User: The target is a CdiI immunity protein domain-containing protein from Burkholderiaceae, and the binder is a nanobody.

Target sequence: MNYGTYDNLEQLLMGRFHEDYSIYGNSIPELVHSYNMTPDERAAMLDEITRFELVNSDCLDIAFESLFGCDCDPTLWGHTTASFLDELKHLLRE

Starting nanobody: EVQLLESGGGEVQPGGSLRLSCAASGFTDGSGSASWYRQAPGKQREWVSHISSSGKPDYAESVKGRFTISRDNAKNTLYLQMSSLRAEDTAVYYCARRNRSGGPYLKVWGQGTLVTVKP

The two are predicted to dock like this:
Amino acid sequence: MNYGTYDNLEQLLMGRFHEDYSIYGNSIPELVHSYNMTPDERAAMLDEITRFELVNSDCLDIAFESLFGCDCDPTLWGHTTASFLDELKHLLRE
Amino acid sequence: EVQLLESGGGEVQPGGSLRLSCAASGFTDGSGSASWYRQAPGKQREWVSHISSSGKPDYAESVKGRFTISRDNAKNTLYLQMSSLRAEDTAVYYCARRNRSGGPYLKVWGQGTLVTVKP
Repeated sequence: MNYGTYDNLEQLLMGRFHEDYSIYGNSIPELVHSYNMTPDERAAMLDEITRFELVNSDCLDIAFESLFGCDCDPTLWGHTTASFLDELKHLLRE
Repeated sequence: EVQLLESGGGEVQPGGSLRLSCAASGFTDGSGSASWYRQAPGKQREWVSHISSSGKPDYAESVKGRFTISRDNAKNTLYLQMSSLRAEDTAVYYCARRNRSGGPYLKVWGQGTLVTVKP
């Protein structure tokens, strides 16, 4: 049974976008490519991001901060929450 | 009171092994995932390993193949089995988990346990 609504997204953010992110690279593509994902995990993560955006369309920044803010701040990357999630989806579809 | 308590640190020769433990208590709504970090003298804290809610491990390249993260959910305890230790592994090791009680997740840190690998 899947025990988390956003488990795959959470794992990526906690493992690669924490305060020590620079050990993996200095760009979002470098960080994402350093994280090994199975095809099933990749598909699940795309689904999680899409669902997160749909559920939280009117409160995206606050919702993201509530769930992931202790590990990830998109503004450090020059992004809004929306543009950050779009970049992740782009990379996951490669 | 939400607490993480590390133990198992100590002095060891190069090539030796240690097993660190991190006991959790007082958590209300933890994410189920957990991490190990370390901080060597005079350096910034660095990520070492992470275990997902479903039990998937991940490792920093510098420790991959030498360290094994695991968790015993019944005991609410996280482990780090360290082998083939090197001088550069000398550090205070911290566990971290996320917790919430009706609000955003906040990261909870342990106080740390010292690992010293003697030359």

How does this design sit on the target?

Reply: The structures and binding outcomes here are all predictions drawn from a modeled interface, not measurements. Numbering is sequential along each chain, with no antibody scheme.

In CDR3, R98 forms salt bridges with target E10 and D71, lies against M14 and C70, and hydrogen-bonds to the L67 backbone. Binder K107 also pairs with target D71, while P104 and Y105 rest on target S66 and L67. In CDR2, D58 pairs with target R16, K56 pairs with target E41, and H50 and S52 cover target Q11. CDR1's S31 hydrogen-bonds to target E10, and framework R45 and W47 reach target H18, E19 and Y24.

User: What does D58G/Y105N do to the nanobody?

Reply: Predicted affinity decreases. Glycine cannot keep the salt bridge to target R16, and asparagine lacks the ring that rests on target L67. The variant has no reliable pose, and either mutation could be responsible. The starting design remains the incumbent, meaning the best so far.

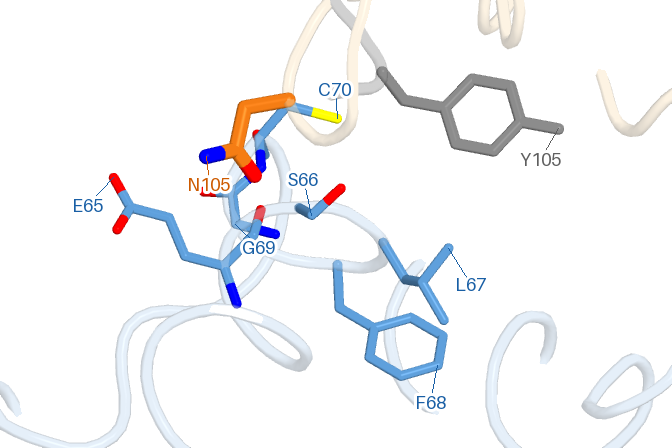
Y105N overlaid on the incumbent's pose near target S66 and L67, with the old side chain gray, the new one orange and target residues blue. Each close-up shows one of several predicted models, with close polar atoms joined by dashes; the text counts only contacts that most of the models share.

User: What about S33T in CDR1?

Reply: Predicted affinity is essentially unchanged. Serine only grazes target E10 and M14, whereas threonine, with its extra methyl group, packs against both and hydrogen-bonds to E10. Binder K56 also gains a backbone hydrogen bond with target Q11. These additions bring no clear benefit, so serine stays.

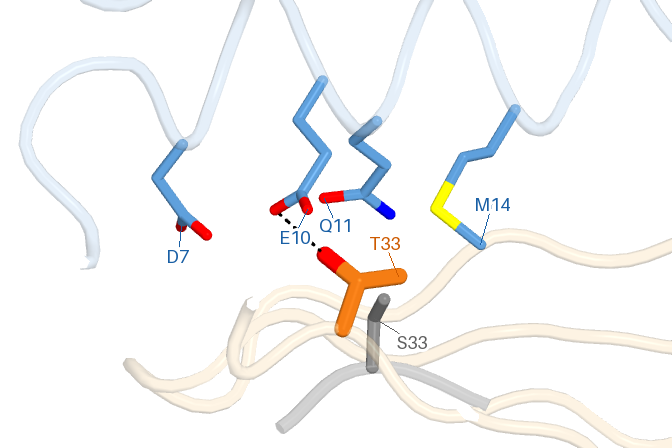
S33T beside target E10 and M14.

User: And Y105G?

Reply: It is predicted to weaken binding. Tyrosine covers target L67 and shares a backbone hydrogen bond with target S66. Glycine could in principle keep that bond, but it removes the packing and may loosen the loop. Its actual placement is uncertain.

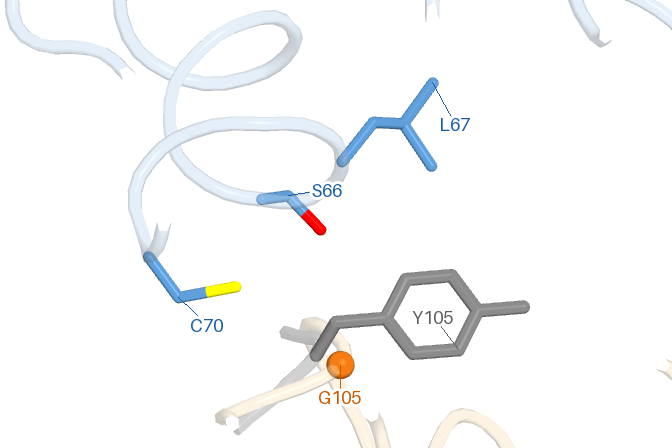
Y105G overlaid on the incumbent's pose near target S66, L67 and C70.

User: How does G103H/P104T fare?

Reply: The pair lowers predicted affinity. In the incumbent, G103 brushes target S66 and P104 rests against it. Glycine and proline both shape turns, so replacing them may disturb CDR3, though there is no dependable pose to confirm this.

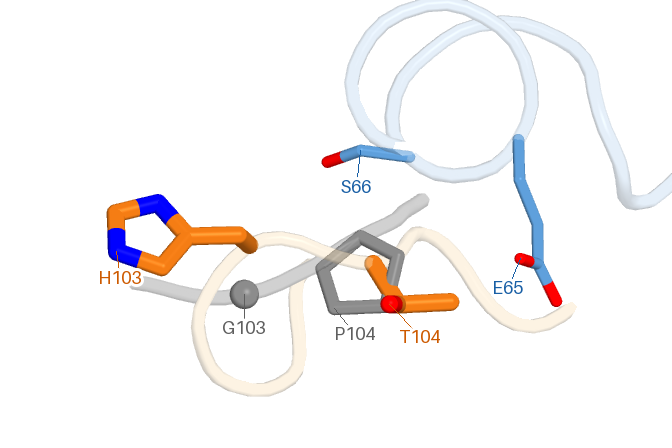
G103H and P104T beside target E65 and S66.

User: What happens with D58Y/K107Y?

Reply: Predicted affinity decreases sharply. Neutral, bulky tyrosines cannot reproduce the salt bridges to target R16 and D71. Lost charge pairing is a plausible cause, but the new contacts are unresolved and the mutations are not separated.

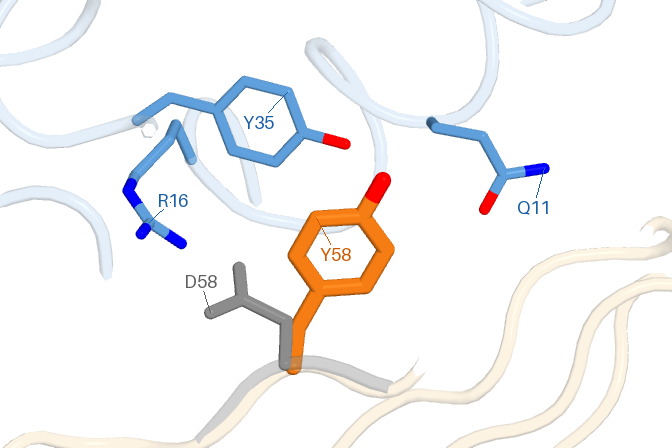
D58Y overlaid on the incumbent's pose near target Q11, R16 and Y35.

User: And D58L/P104G?

Reply: This variant is predicted to weaken binding greatly, and it cannot be placed with confidence. Leucine offers target R16 no countercharge, while glycine removes the rigid ring lying on target S66. Either change could contribute.

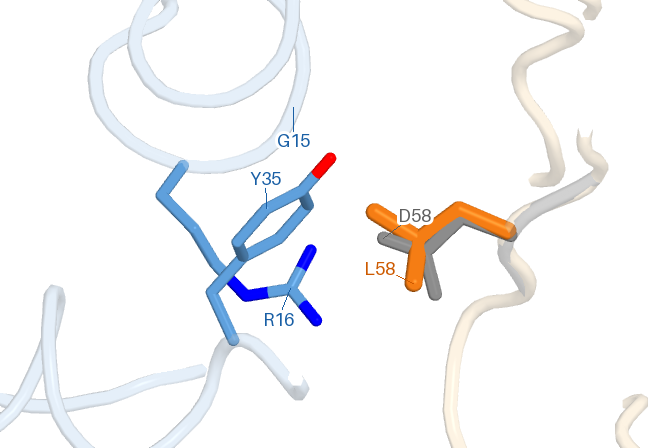
D58L overlaid on the incumbent's pose near target G15, R16 and Y35.

User: What does S31M do?

Reply: Predicted affinity falls. The small serine hydrogen-bonds to target E10, and methionine's longer, nonpolar side chain has no donor for that carboxylate. This mismatch is a reasonable guess, since the variant's pose is unsettled.

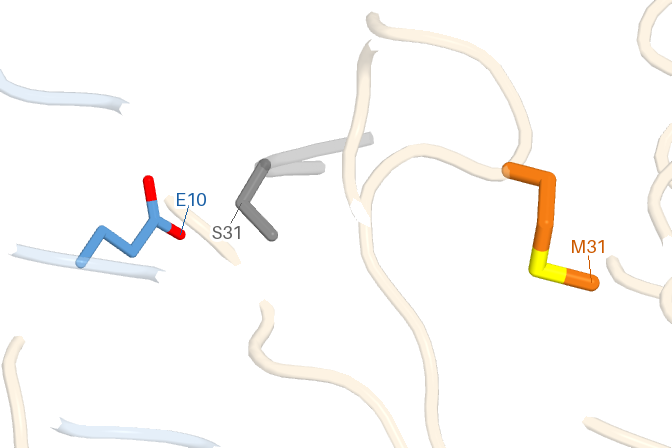
S31M overlaid on the incumbent's pose beside target E10.

User: How about R98S/G103N/K107M?

Reply: There is a large decrease in predicted affinity. CDR3 gives up the positive charges facing target E10 and D71, along with the glycine beside target S66. Leaving that acidic patch unpartnered probably hurts, although no trustworthy pose emerges and no single mutation can be blamed.

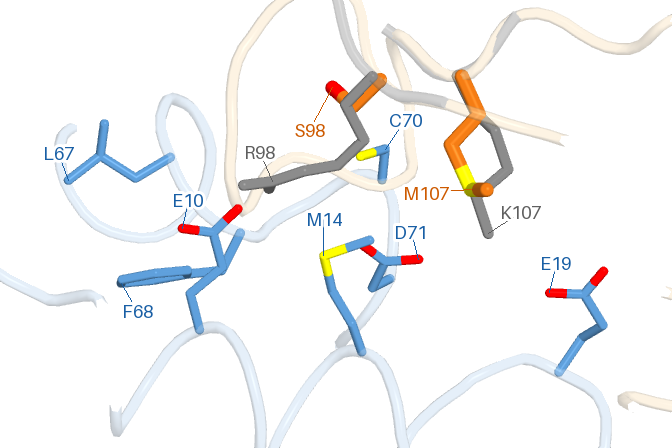
R98S and K107M overlaid on the incumbent's pose near target E10, M14, C70 and D71.

User: What comes of S31H/S52H?

Reply: Binding is predicted to weaken. Binder S31 hydrogen-bonds to target E10, and binder S52 sits against target Q11. Histidine rings may be too large for these close approaches, but where they end up is unclear.

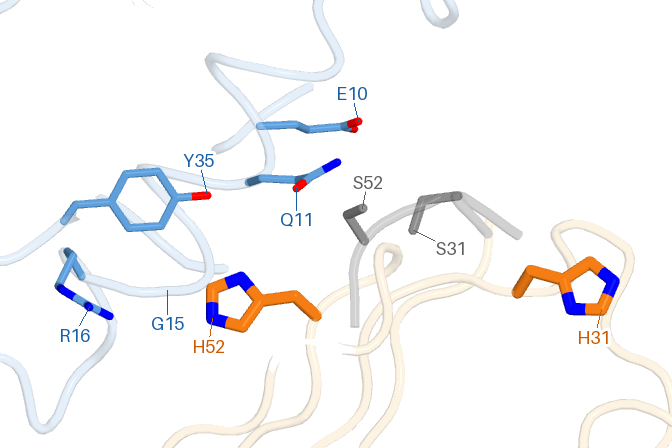
S31H and S52H with target E10, Q11, R16 and Y35.

User: And D58L alone?

Reply: Predicted affinity drops steeply, so this mutation needs no help from P104G to cause a large loss. The variant lacks a credible pose, but the likely problem is trading the acidic partner of target R16 for a hydrophobic side chain.

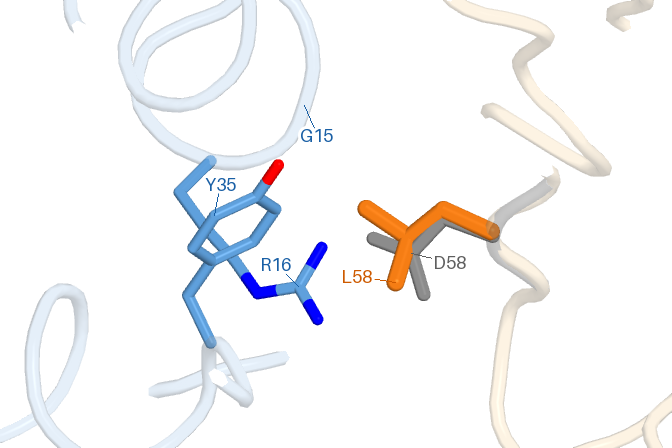
D58L laid onto the incumbent's pose beside target G15, R16 and Y35.

User: What about R98K/P104R?

Reply: Predicted affinity increases, and this variant becomes the incumbent. Lysine keeps the salt bridges to target E10 and D71, the bond to the L67 backbone and the packing on C70, though it does not pack on E10 or M14. Binder R104 rests on target S66 as proline does.

Elsewhere, binder S52 and S53 gain hydrogen bonds with target D7, and binder K56 with target Q11. The nanobody may be settling differently while preserving its charge pairs, but neither mutation can take the credit alone.

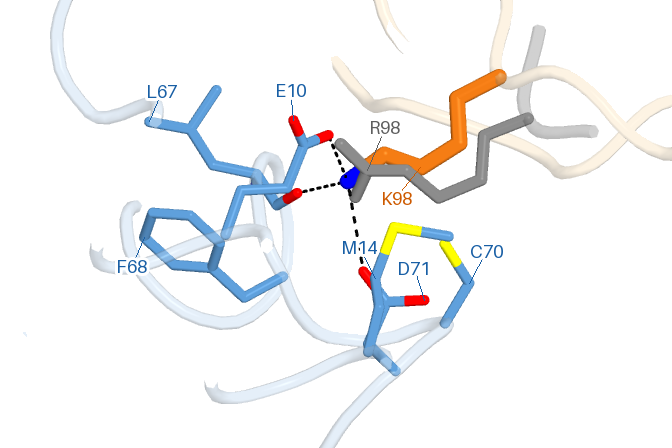
R98K among target E10, M14, L67, C70 and D71.

User: On that incumbent, what does D58N/Y105T do?

Reply: It is predicted to weaken binding. Binder N58 hydrogen-bonds to target Q11 and Y35 in place of the R16 salt bridge. Binder T105 bonds to the target S66 backbone but loses tyrosine's packing on target Y3 and L67. Framework Y37 and Q44 gain contacts, while binder S53 and S54 lose backbone bonds with target D7. The losses apparently outweigh the gains.

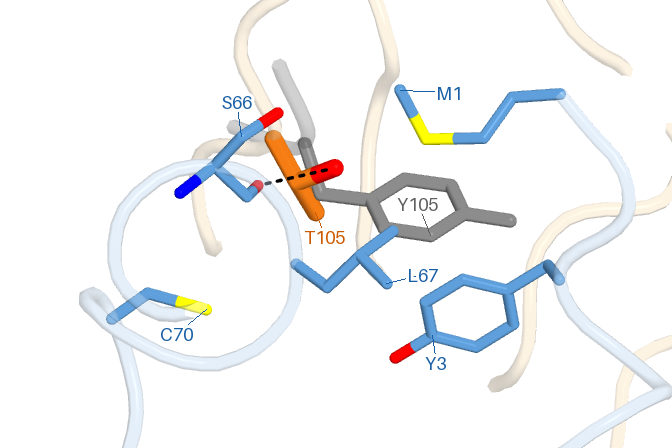
Y105T near target Y3, S66 and L67.

User: And D58G/K98R?

Reply: Predicted affinity decreases greatly, leaving no reliable pose. Glycine removes the pairing with target R16, while arginine keeps the charge that faces target E10 and D71. The lost salt bridge is a suspect, but undoing R98K may also cost something.

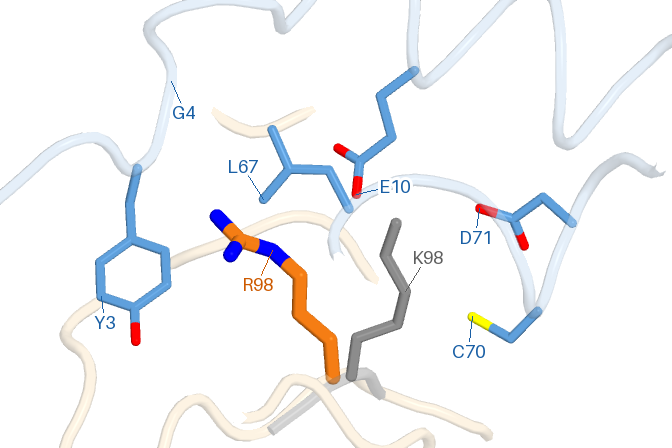
K98R overlaid on the incumbent's pose near target E10, L67, C70 and D71.

User: How does S33H/Y105W/K107R fare?

Reply: Much weaker binding is predicted. In this incumbent, S33 hydrogen-bonds to target E10, Y105 lies on target Y3 and L67, and K107 meets target C70 and D71. Every replacement is larger, so crowding is possible, though the new arrangement is undetermined.

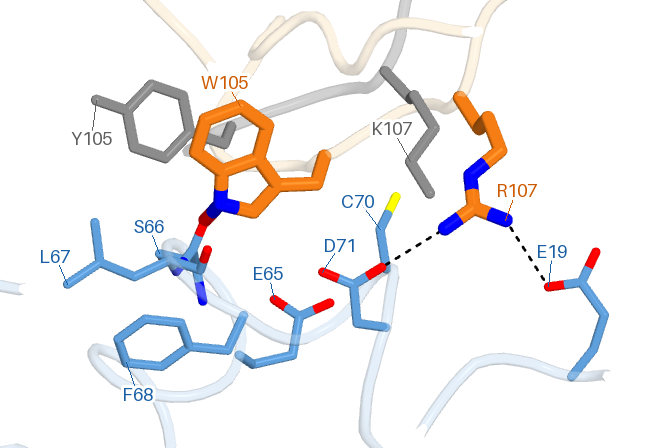
Y105W and K107R near target S66, L67, C70 and D71.

User: What about G30S/G32S/Y105N?

Reply: Predicted affinity goes down. Binder position 30 has no steady contact either way, while S32 gains packing on target Y3. Binder N105 keeps contact with target Y3 and S66, adding hydrogen bonds to Y3 and the L67 backbone but no longer packing on L67. Binder W47, K98 and G103 gain contacts, and K56 loses its bond to target Y35. These contacts do not readily explain the decline.

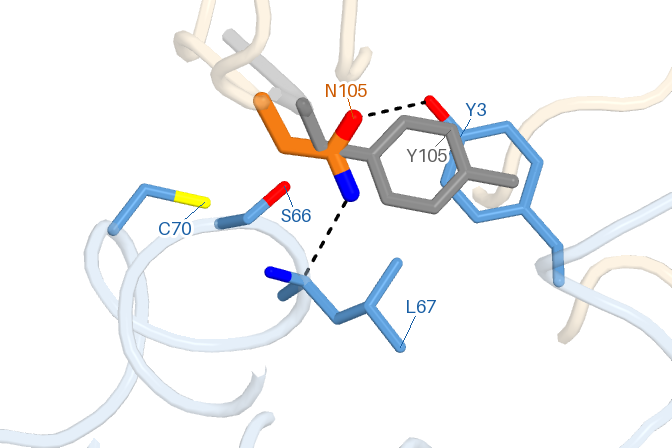
Y105N beside target Y3, S66, L67 and C70.

User: What does D29V do?

Reply: The mutation is predicted to weaken binding. This CDR1 aspartate lies against target Y3 in the incumbent. Branched, nonpolar valine might fit differently or alter the loop, but without a dependable pose the cause stays open.

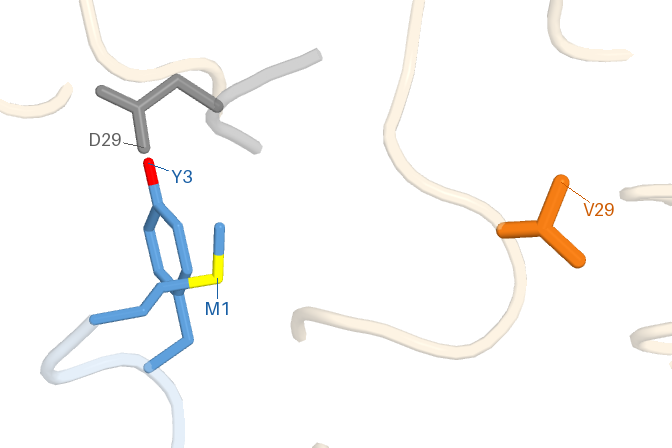
D29V overlaid on the incumbent's pose near target M1 and Y3.

User: And S54I?

Reply: Predicted affinity decreases. This CDR2 serine hydrogen-bonds to target D7 through both its side chain and its backbone, whereas isoleucine hardly reaches it. A small hydroxyl appears to suit that carboxylate better than a hydrocarbon does.

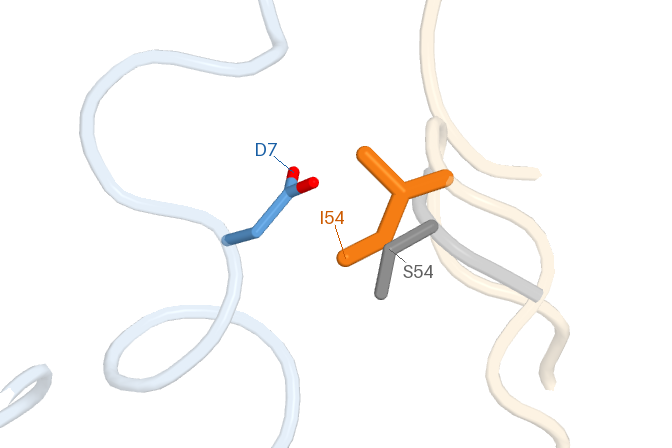
S54I beside target D7.

User: What happens with H50Y/N99Y/Y105N?

Reply: Together they are predicted to strengthen binding, and all three carry forward into the new incumbent. Binder Y50 keeps histidine's packing on target Q11 and M14, but reaches target E10 and hydrogen-bonds there instead of to Q11. Binder position 99 has no steady contact before or after. Binder N105 loses the packing on target Y3, keeps the S66 and L67 contacts, and adds a bond to the L67 backbone.

Framework Y37 gains contacts with target M14 and H18, and framework Q44 with target D20, while binder S53 and S54 release target D7. Y50 is an appealing explanation, since the earlier variants containing Y105N fare worse, but nothing isolates it.

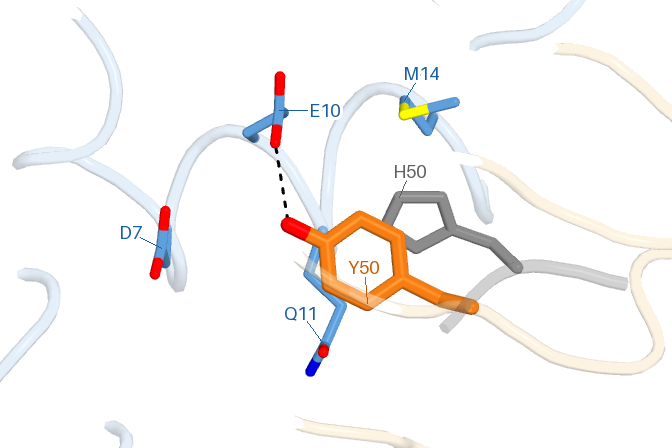
H50Y among target D7, E10, Q11 and M14.

User: What does D58G do on this incumbent?

Reply: Predicted affinity increases greatly, making this variant the incumbent. Before the mutation, binder D58 is already without its salt bridge to target R16 and instead hydrogen-bonds to target Q11 and Y35. Glycine only skims Q11, and framework W47 gains packing on that target residue.

Removing a carboxylate that lacks a charged partner may reduce the cost of shedding water and let the tryptophan settle closer. That would fit the earlier losses with D58G, where the aspartate being replaced still pairs with target R16, although those variants also carry other mutations.

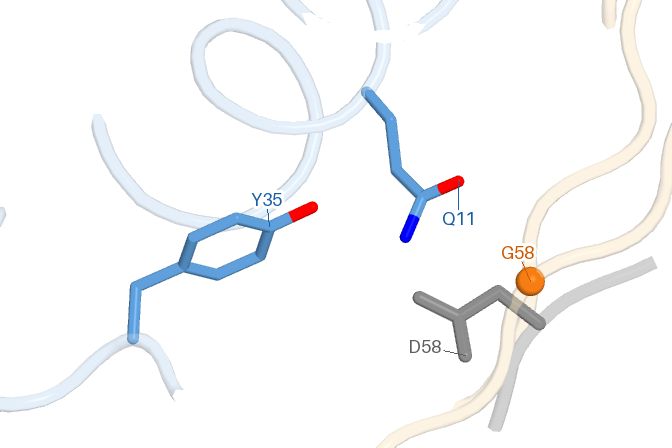
D58G beside target Q11 and Y35.

User: Which design is best overall?

Reply: It is the one carrying H50Y/D58G/R98K/N99Y/P104R/Y105N. Its interface is confidently modeled, and its predicted affinity is far above that of the starting design.

Final sequence: EVQLLESGGGEVQPGGSLRLSCAASGFTDGSGSASWYRQAPGKQREWVSYISSSGKPGYAESVKGRFTISRDNAKNTLYLQMSSLRAEDTAVYYCARKYRSGGRNLKVWGQGTLVTVKP

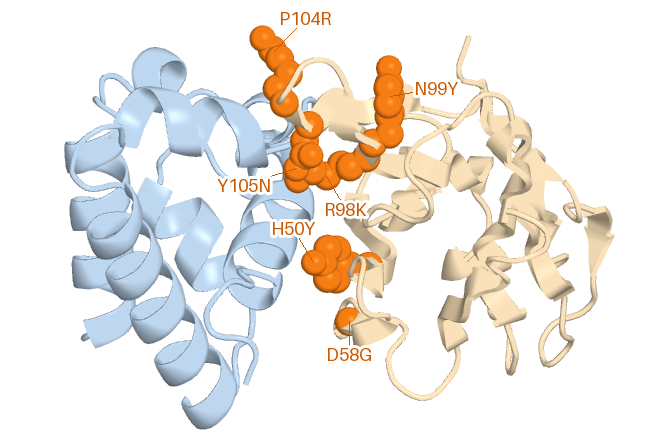
The whole final complex, with the target pale blue, the binder pale orange and side chains that differ from the start as orange spheres.

User: So what does this target want from a binder?

Reply: The predictions favor a positively charged CDR3 facing the target's acidic residues. In the final design, K98 pairs with target E10 and D71, K107 with target E19 and D71, and R104 with target E65. Alongside them, the polar N105 holds the target backbone at S66 and L67.

They also favor hydroxyl groups near the target's D7 and E10, supplied by binder S33, S52 and Y50, and aromatic packing around target Q11 and M14, supplied by binder W47 and Y50. Framework Y37, Q44 and R45 extend the interface over target H18, D20 and S22.

Binder position 58 depends on its surroundings: aspartate is favored while it pairs with target R16, and glycine in the design where that pairing is gone. The predictions argue against bulky or nonpolar replacements for the serines at 31 and 54, glycine at 105, and combinations that strip the positive charge from 98 or 107.